Student: The target is ATP phosphoribosyltransferase from Lactobacillaceae: ILVNIESYKKCSSAISLQGREKSVRKSSIRANYALPAVGAALGVDNLMDLSRSREDDQPVTFVLAKGRVADAVLPILKQAGVDVSSLDDRQRRLIFQSDNKQLAFILVKSQDVVKYLDRGIGDVGIVGSDVLAELDQFTHYNMLDLKTGQAKFILASLPTWNMSRTDRKKIATKYPQVTKRYFEAKGEDVEMIKLEGSVELAPLTGLADAIVDLTETGRTLAENHLQIFEDISTISTRLVVTPNALRRHEEVIKQLLQSLQTQLVKGEKYDN

The starting nanobody, numbered sequentially, is: EVQLVESGGGLVQAGGSLRLSCVASGITGELLVLAWYRQPPGNERDWVATIFFRRKAYADSVKGRFTVSRDNAKNTLYLQMNSLEPEDTATYYCWDLDNEIWGQGTLVTVSS

Structure prediction before any mutation:
Amino acid sequence: ILVNIESYKKCSSAISLQGREKSVRKSSIRANYALPAVGAALGVDNLMDLSRSREDDQPVTFVLAKGRVADAVLPILKQAGVDVSSLDDRQRRLIFQSDNKQLAFILVKSQDVVKYLDRGIGDVGIVGSDVLAELDQFTHYNMLDLKTGQAKFILASLPTWNMSRTDRKKIATKYPQVTKRYFEAKGEDVEMIKLEGSVELAPLTGLADAIVDLTETGRTLAENHLQIFEDISTISTRLVVTPNALRRHEEVIKQLLQSLQTQLVKGEKYDN
Amino acid sequence: EVQLVESGGGLVQAGGSLRLSCVASGITGELLVLAWYRQPPGNERDWVATIFFRRKAYADSVKGRFTVSRDNAKNTLYLQMNSLEPEDTATYYCWDLDNEIWGQGTLVTVSS
């Protein structure tokens, strides 16, 4: 799979440009990855009238989802020329700065990445598209698929489940917004039961008829005697940028996006 | 170990001003993301302001009235609160992102 746009909802680049200049408002389920090909769309003749931020002496600040997401992406950033050496010995720290102090890195929980971007603390966000898809409001754009953390949303249950019955389904999930949109697109009303974990147990215990969940290989589903009934969508780790960050750090972000796109097309950046 | 101690809370009349302090001890380096939150009585804790390097960010409800600042030599975070309203009544907490710790809180009561 090459550097291409993956999204629950397709957004036009024209809308993304207008959204880049607008204030933060509650909006539809439109995601910050509205631009189809970030590097090419950001080949941005005539953003010329937008001044750079007067805060150009701030470090370009990455906000990364800590744990597996950050672990997979840091080597990719390194290959793209980002000085991530300060994160080689993390211990229990969450905040890091590059040797030349031009870059900063903040490791947070996945659900908090967008908050730190919205608050203007960070410039570049690194987070799973499952988190982005679950957001009710989203004002960021200029996303790139980093091709790590690949998984899919699926509808699953016991093999004996009759998906075609007419009574109202009970669906357990960690992702009620994703689940709601999926069933609404099918014209179906369901009862959702939000769980924080152990979603796979819900059909076994009778708590729910089926689940909407993420799977990478299907192993956990099989171990719990569950079968996939439908593939809903794919997810992966995404790079998101705020409109203000693009304005403040235009050249650095453009170089970063171009370098990442080049490396991801080669398909080698996150091996070894 | 890192500790945060807030002070400066109290009773103030609407339209008045108050300055909160948060003294941090046991911190390492200068890369603190420090924030103020507040918890109105019977409600959830709400974000108020954050400082990171030279960036300052504020909740819409306090923009133009509150100013966050810090003194790195004293490891102290400040919240200057002007034009206080009864809706600003809350326990104010200091938060340190790097260590994921809260202070004990300081109560601010704004009377009408």

Tutor: All structures and binding effects discussed here are predicted by computation rather than measured.

Student: What does the binder's Leu97→Phe/Asp98→Glu do?

Tutor: Predicted affinity is much lower, so the starting design remains the baseline. Leu97 lies against target Ile95, Val108 and Tyr116, while Asp98 hydrogen-bonds to the target backbone at Leu94 and Ile95. The variant cannot be placed reliably, leaving the cause unclear.

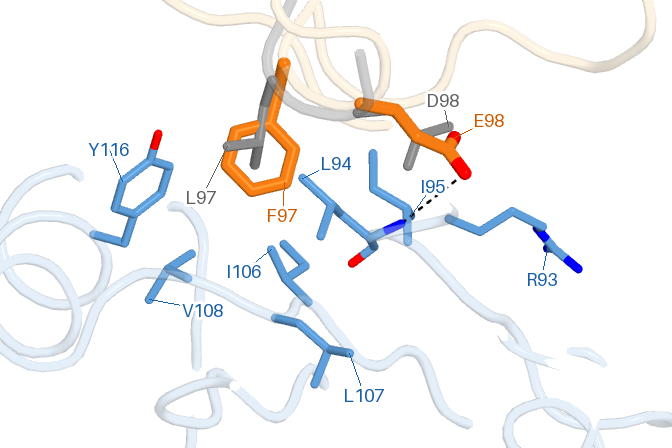
Leu97→Phe/Asp98→Glu, with old side chains gray, new ones orange and target residues, including Leu94, Ile95 and Tyr116, blue. Each close-up shows one of several predicted models, with close polar atoms joined by dashes; some don't hold up in repeat predictions, and the text doesn't count them.

Student: And Glu30→Pro/Val33→Met/Asp98→Glu?

Tutor: This becomes the baseline, with higher predicted affinity. Where Val33 touches target Ile95, the longer Met33 reaches Ile106 and Tyr116. Glu98 keeps the backbone bonds and rests against target Arg93 and Leu94. Position 30 makes no lasting contact either way. Longer reach may outweigh the contacts lost with target Arg119 and Val108, though no substitution is isolated.

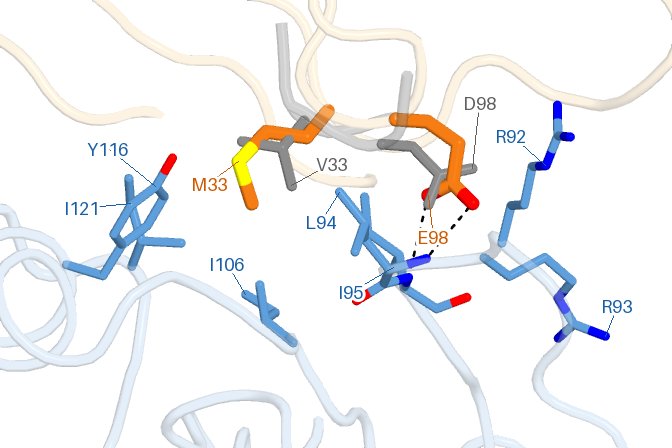
Asp98→Glu/Val33→Met beside target Arg93, Leu94, Ile106 and Tyr116.

Student: What about Leu32→Trp/Phe52→Leu/Leu97→Ser?

Tutor: Predicted affinity is about unchanged, and the baseline stays. Leu52 keeps target Ile106 but loses Thr61, Ile95 and Ile121. Ser97 gives up target Ile95, which position 32 still touches. New contacts may compensate: Met33 and Phe53 reach target Ile95, and Phe53 also meets target Ala104.

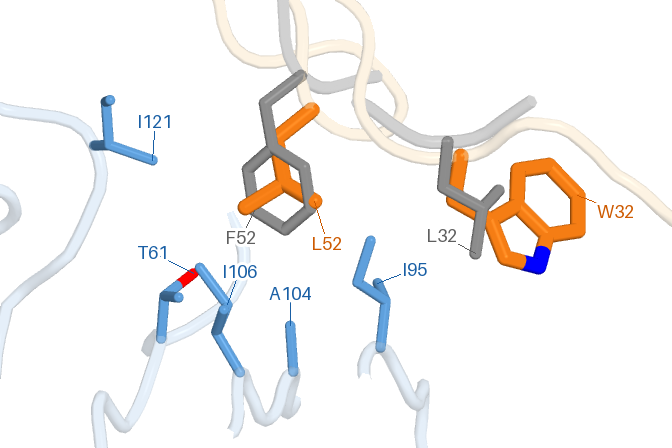
Phe52→Leu/Leu32→Trp with target Thr61, Ile95, Ile106 and Ile121.

Student: How does Arg55→Val/Leu97→Pro/Glu98→Ser fare?

Tutor: It gives far lower predicted affinity and no dependable placement. Arg55 forms a salt bridge with target Asp123 and hydrogen-bonds to the target backbone at Pro59, Gly120 and Ile121. Valine's side chain can do neither, and Pro97 and Ser98 may also disturb the binder's CDR3 loop.

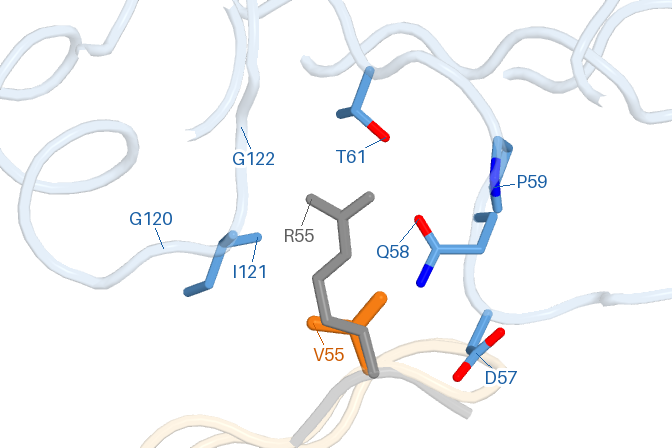
Arg55→Val, overlaid on the baseline pose, near target Pro59, Gly120 and Ile121.

Student: What follows from Phe53→Leu/Arg54→Thr?

Tutor: Predicted affinity is higher, and both are carried forward. Leu53 preserves the contact with target Gln97. Arg54 only grazes target Asp56 and Asp57, whereas Thr54 hydrogen-bonds to target Gln58, so a short polar side chain may suit this loop better.

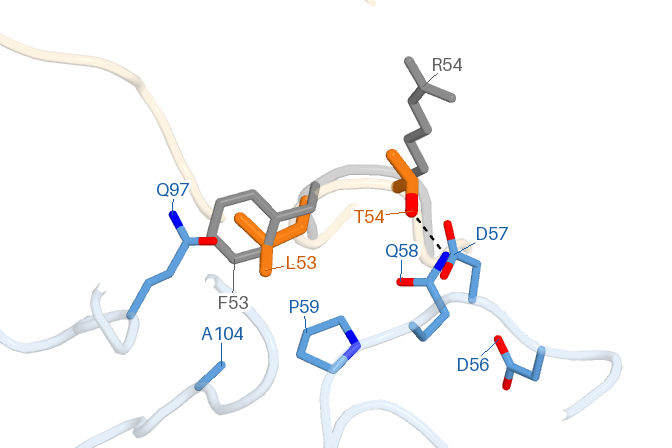
Phe53→Leu/Arg54→Thr beside target Asp57, Gln58 and Gln97.

Student: And Thr50→Tyr/Glu100→Phe?

Tutor: Much lower predicted affinity results, without a trustworthy complex. Thr50 sits against target Ile121, where tyrosine may be too bulky. Phenylalanine also cannot reproduce Glu100's salt bridge to target Lys66.

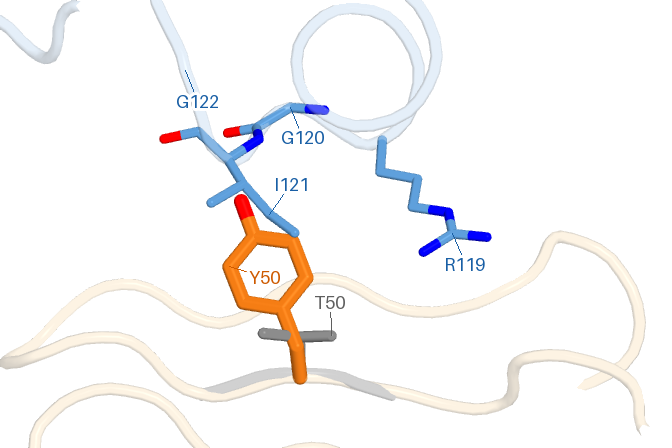
Thr50→Tyr, overlaid on the baseline pose, near target Arg119 and Ile121.

Student: What does Thr50→Ile/Phe52→Pro/Leu97→Ile give?

Tutor: Predicted affinity is far lower, and the binder's position is uncertain. Phe52 spans target Thr61, Ile95, Ala104, Ile106 and Ile121. Proline probably cannot cover that largely hydrophobic patch and may distort the backbone, though either new isoleucine could contribute.

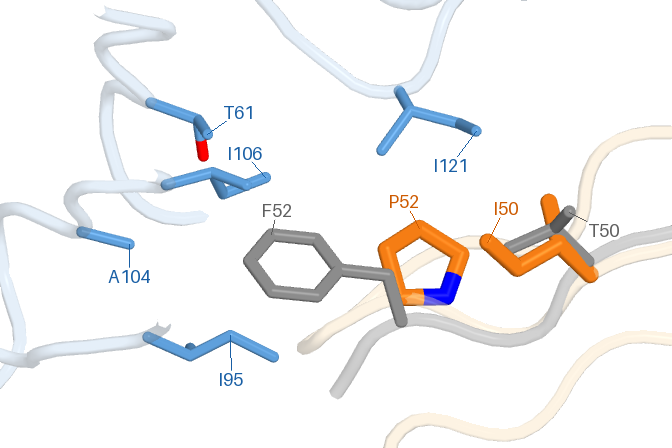
Phe52→Pro/Thr50→Ile, overlaid on the baseline pose, near target Ile95, Ile106 and Ile121.

Student: How about Ala57→Gly/Leu97→Asn/Glu98→Asp?

Tutor: Here predicted affinity is much lower. Asn97 trades packing against target Leu94 and Ile95 for a hydrogen bond to Tyr116. The shorter Asp98 loses its bonds to the target backbone, although aspartate makes them in the starting design, so its surroundings seem to matter. Position 57 still only brushes the target, while bonds to target Gly120 and Lys66 disappear elsewhere.

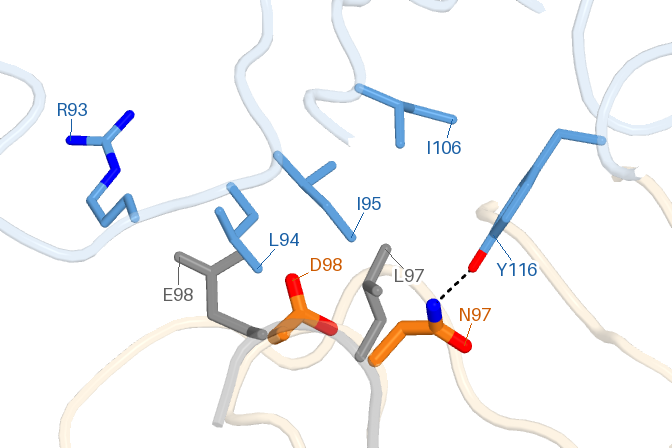
Leu97→Asn/Glu98→Asp with target Leu94, Ile95 and Tyr116.

Student: And Phe52→Ile/Arg55→Tyr/Leu97→Phe?

Tutor: The variant has far lower predicted affinity and no reliable fit. Tyrosine lacks the charge that pairs Arg55 with target Asp123, and isoleucine offers less surface than Phe52. Either loss could matter, and Phe97's effect cannot be separated.

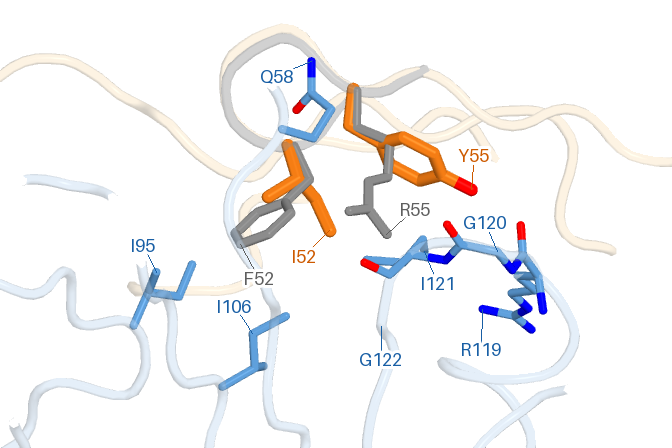
Arg55→Tyr/Phe52→Ile, overlaid on the baseline pose, near target Ile106, Gly120 and Ile121.

Student: What happens with Leu32→Val/Arg55→Tyr/Glu98→Asp?

Tutor: Predicted affinity is again much lower, with no convincing arrangement. Keeping Phe52 is not enough. Replacing Arg55 and shortening Glu98 may disrupt bonds to separate stretches of target backbone, while Val32 may reach target Ile95 less easily.

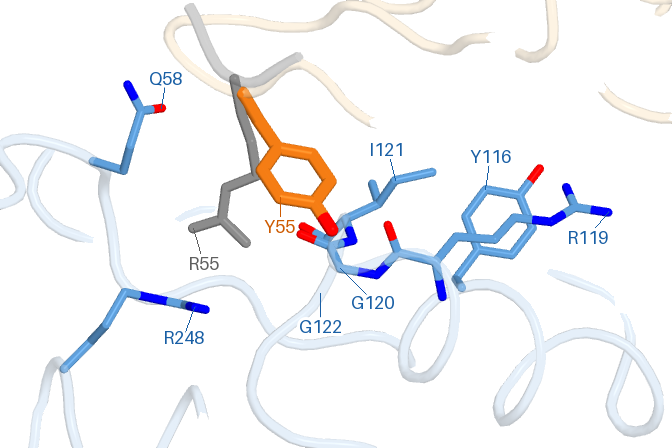
Arg55→Tyr, overlaid on the baseline pose, near target Gln58, Gly120 and Ile121.

Student: And with Leu53→Asn/Arg55→Ser?

Tutor: That pair leaves predicted affinity far lower and the placement unresolved. Serine is probably too short for arginine's network of bonds, and asparagine may pack less well than leucine against target Gln97.

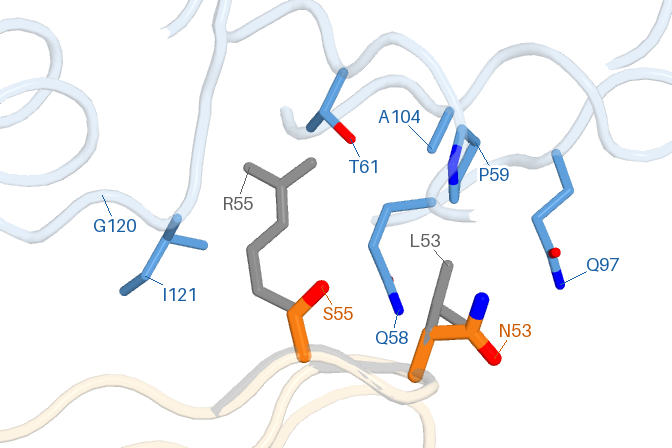
Arg55→Ser/Leu53→Asn, overlaid on the baseline pose, near target Pro59, Gln97 and Ile121.

Student: What about Leu32→Lys/Leu97→Phe/Glu100→Asp?

Tutor: Predicted affinity is higher, making this the baseline. Phe97 keeps target Leu94 and Ile95 and adds Ile106, Val108 and Tyr116. Lys32 still touches target Ile95, though near the similarly charged Arg93, and Asp100 loses the salt bridge to target Lys66. The ring's broader packing plausibly outweighs these costs. Yet Phe97 and Glu98 also appear together in the first trial, so any benefit seems to depend on the other substitutions.

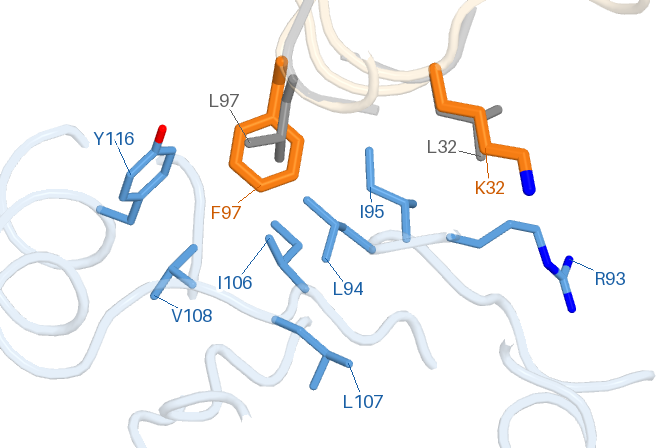
Leu97→Phe/Leu32→Lys with target Arg93, Ile95, Val108 and Tyr116.

Student: How does Trp95→Met/Phe97→Leu compare?

Tutor: Its predicted affinity is much lower. Neither new residue holds a steady contact, and Glu98 stops packing against target Leu94. Leu97 does touch the target in earlier baselines, so binder Trp95, which only skims target Tyr116, may help support the loop.

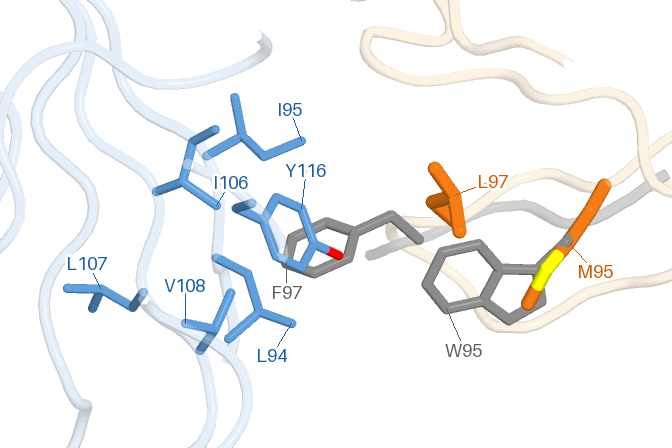
Phe97→Leu/Trp95→Met beside target Leu94, Val108 and Tyr116.

Student: And Ala57→Leu/Phe97→Tyr?

Tutor: Predicted affinity is lower. Tyr97 gains a hydrogen bond to the target backbone at Leu107 but loses Val108. Leu57 settles against target Gly120 and Ile121, while Arg55 loses its packing on Ile121 and its bond to target Gln58, and Phe52 loses target Ala104. The new contacts may come at the expense of better ones.

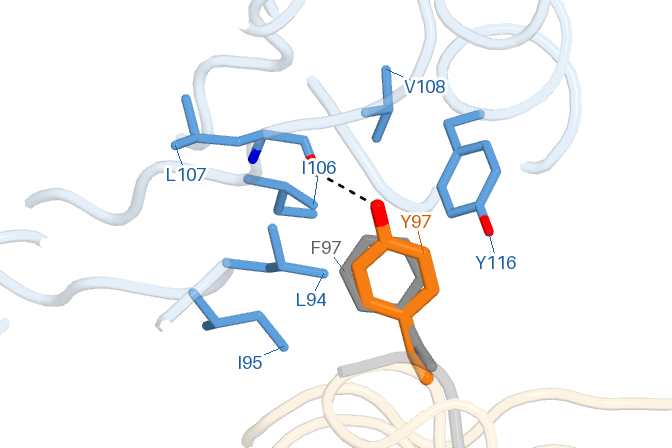
Phe97→Tyr with target Leu107, Val108 and Tyr116.

Student: What does Thr50→Val/Arg55→Leu/Glu98→Thr do?

Tutor: It makes predicted affinity far lower, with no settled binding mode. Leucine might mimic Arg55's packing on target Ile121, but not its polar bonds, and threonine may fall short of the target backbone that Glu98 reaches.

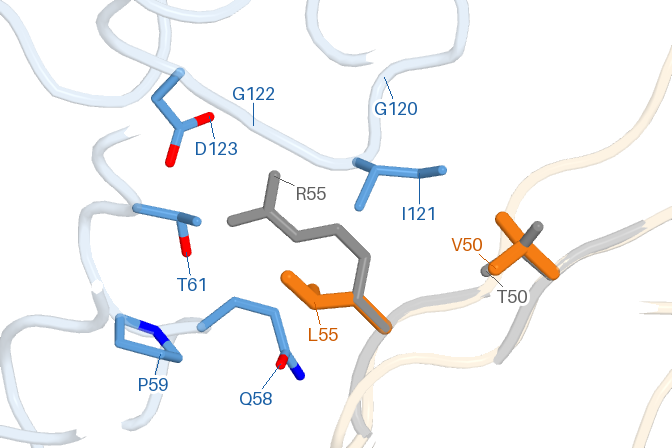
Arg55→Leu/Thr50→Val, overlaid on the baseline pose, near target Ile121 and Asp123.

Student: And Thr54→Asn/Arg55→Ile/Phe97→Val?

Tutor: Predicted affinity comes out much lower, and no credible complex emerges. Isoleucine cannot pair with target Asp123, valine probably covers less than Phe97, and asparagine may not preserve the bond to target Gln58.

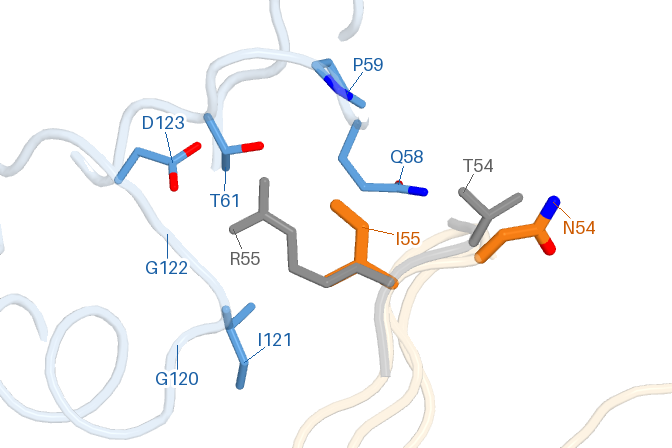
Arg55→Ile/Thr54→Asn, overlaid on the baseline pose, near target Gln58 and Asp123.

Student: What about Lys32→Glu/Thr50→Gln/Phe97→Arg?

Tutor: This trial yields far lower predicted affinity. Glu32 still touches target Ile95, Gln50 hydrogen-bonds to target Arg119, and Arg97 bonds to target Tyr116 and the Leu107 backbone. However, the binder shifts, most of Phe97's packing is gone, and Glu98 loses its backbone bonds. New polar bonds seem a poor exchange on this hydrophobic patch.

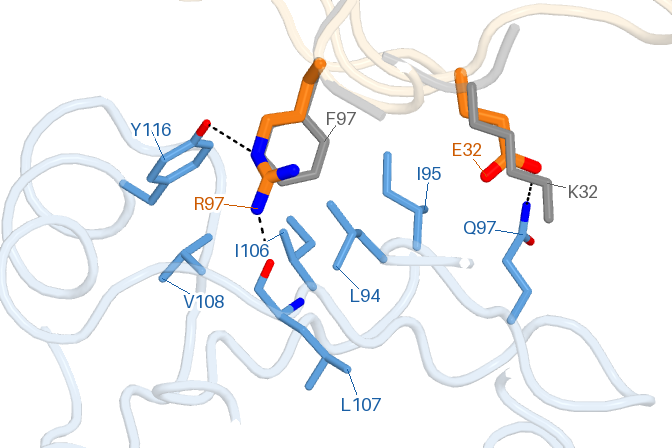
Phe97→Arg/Lys32→Glu with target Ile95, Leu107 and Tyr116.

Student: Which design is best overall?

Tutor: The one carrying Glu30→Pro/Leu32→Lys/Val33→Met/Phe53→Leu/Arg54→Thr/Leu97→Phe/Asp98→Glu/Glu100→Asp, whose predicted affinity is much higher than the starting design's: EVQLVESGGGLVQAGGSLRLSCVASGITGPLKMLAWYRQPPGNERDWVATIFLTRKAYADSVKGRFTVSRDNAKNTLYLQMNSLEPEDTATYYCWDFENDIWGQGTLVTVSS

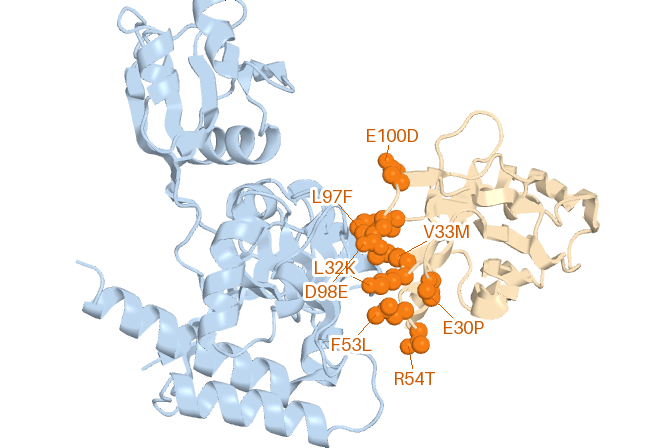
The final complex, with the target pale blue, the binder pale orange and substituted side chains as orange spheres.

Student: So what does this target want from a binder?

Tutor: The predictions favor hydrophobic side chains, Met33, Phe52 and Phe97, over the surface around target Ile95, Ile106 and Tyr116. They also favor polar anchors: Arg55 for target Asp123 and the nearby backbone, Glu98 for the target backbone at Leu94 and Ile95, and a compact Thr54 for target Gln58. The salt bridge from binder position 100 appears dispensable.

They disfavor replacing Arg55 or Thr50, shortening Glu98, putting proline at binder position 52, and trading Phe97's packing for hydrogen bonds. Since every trial combines substitutions, each of these preferences remains an inference.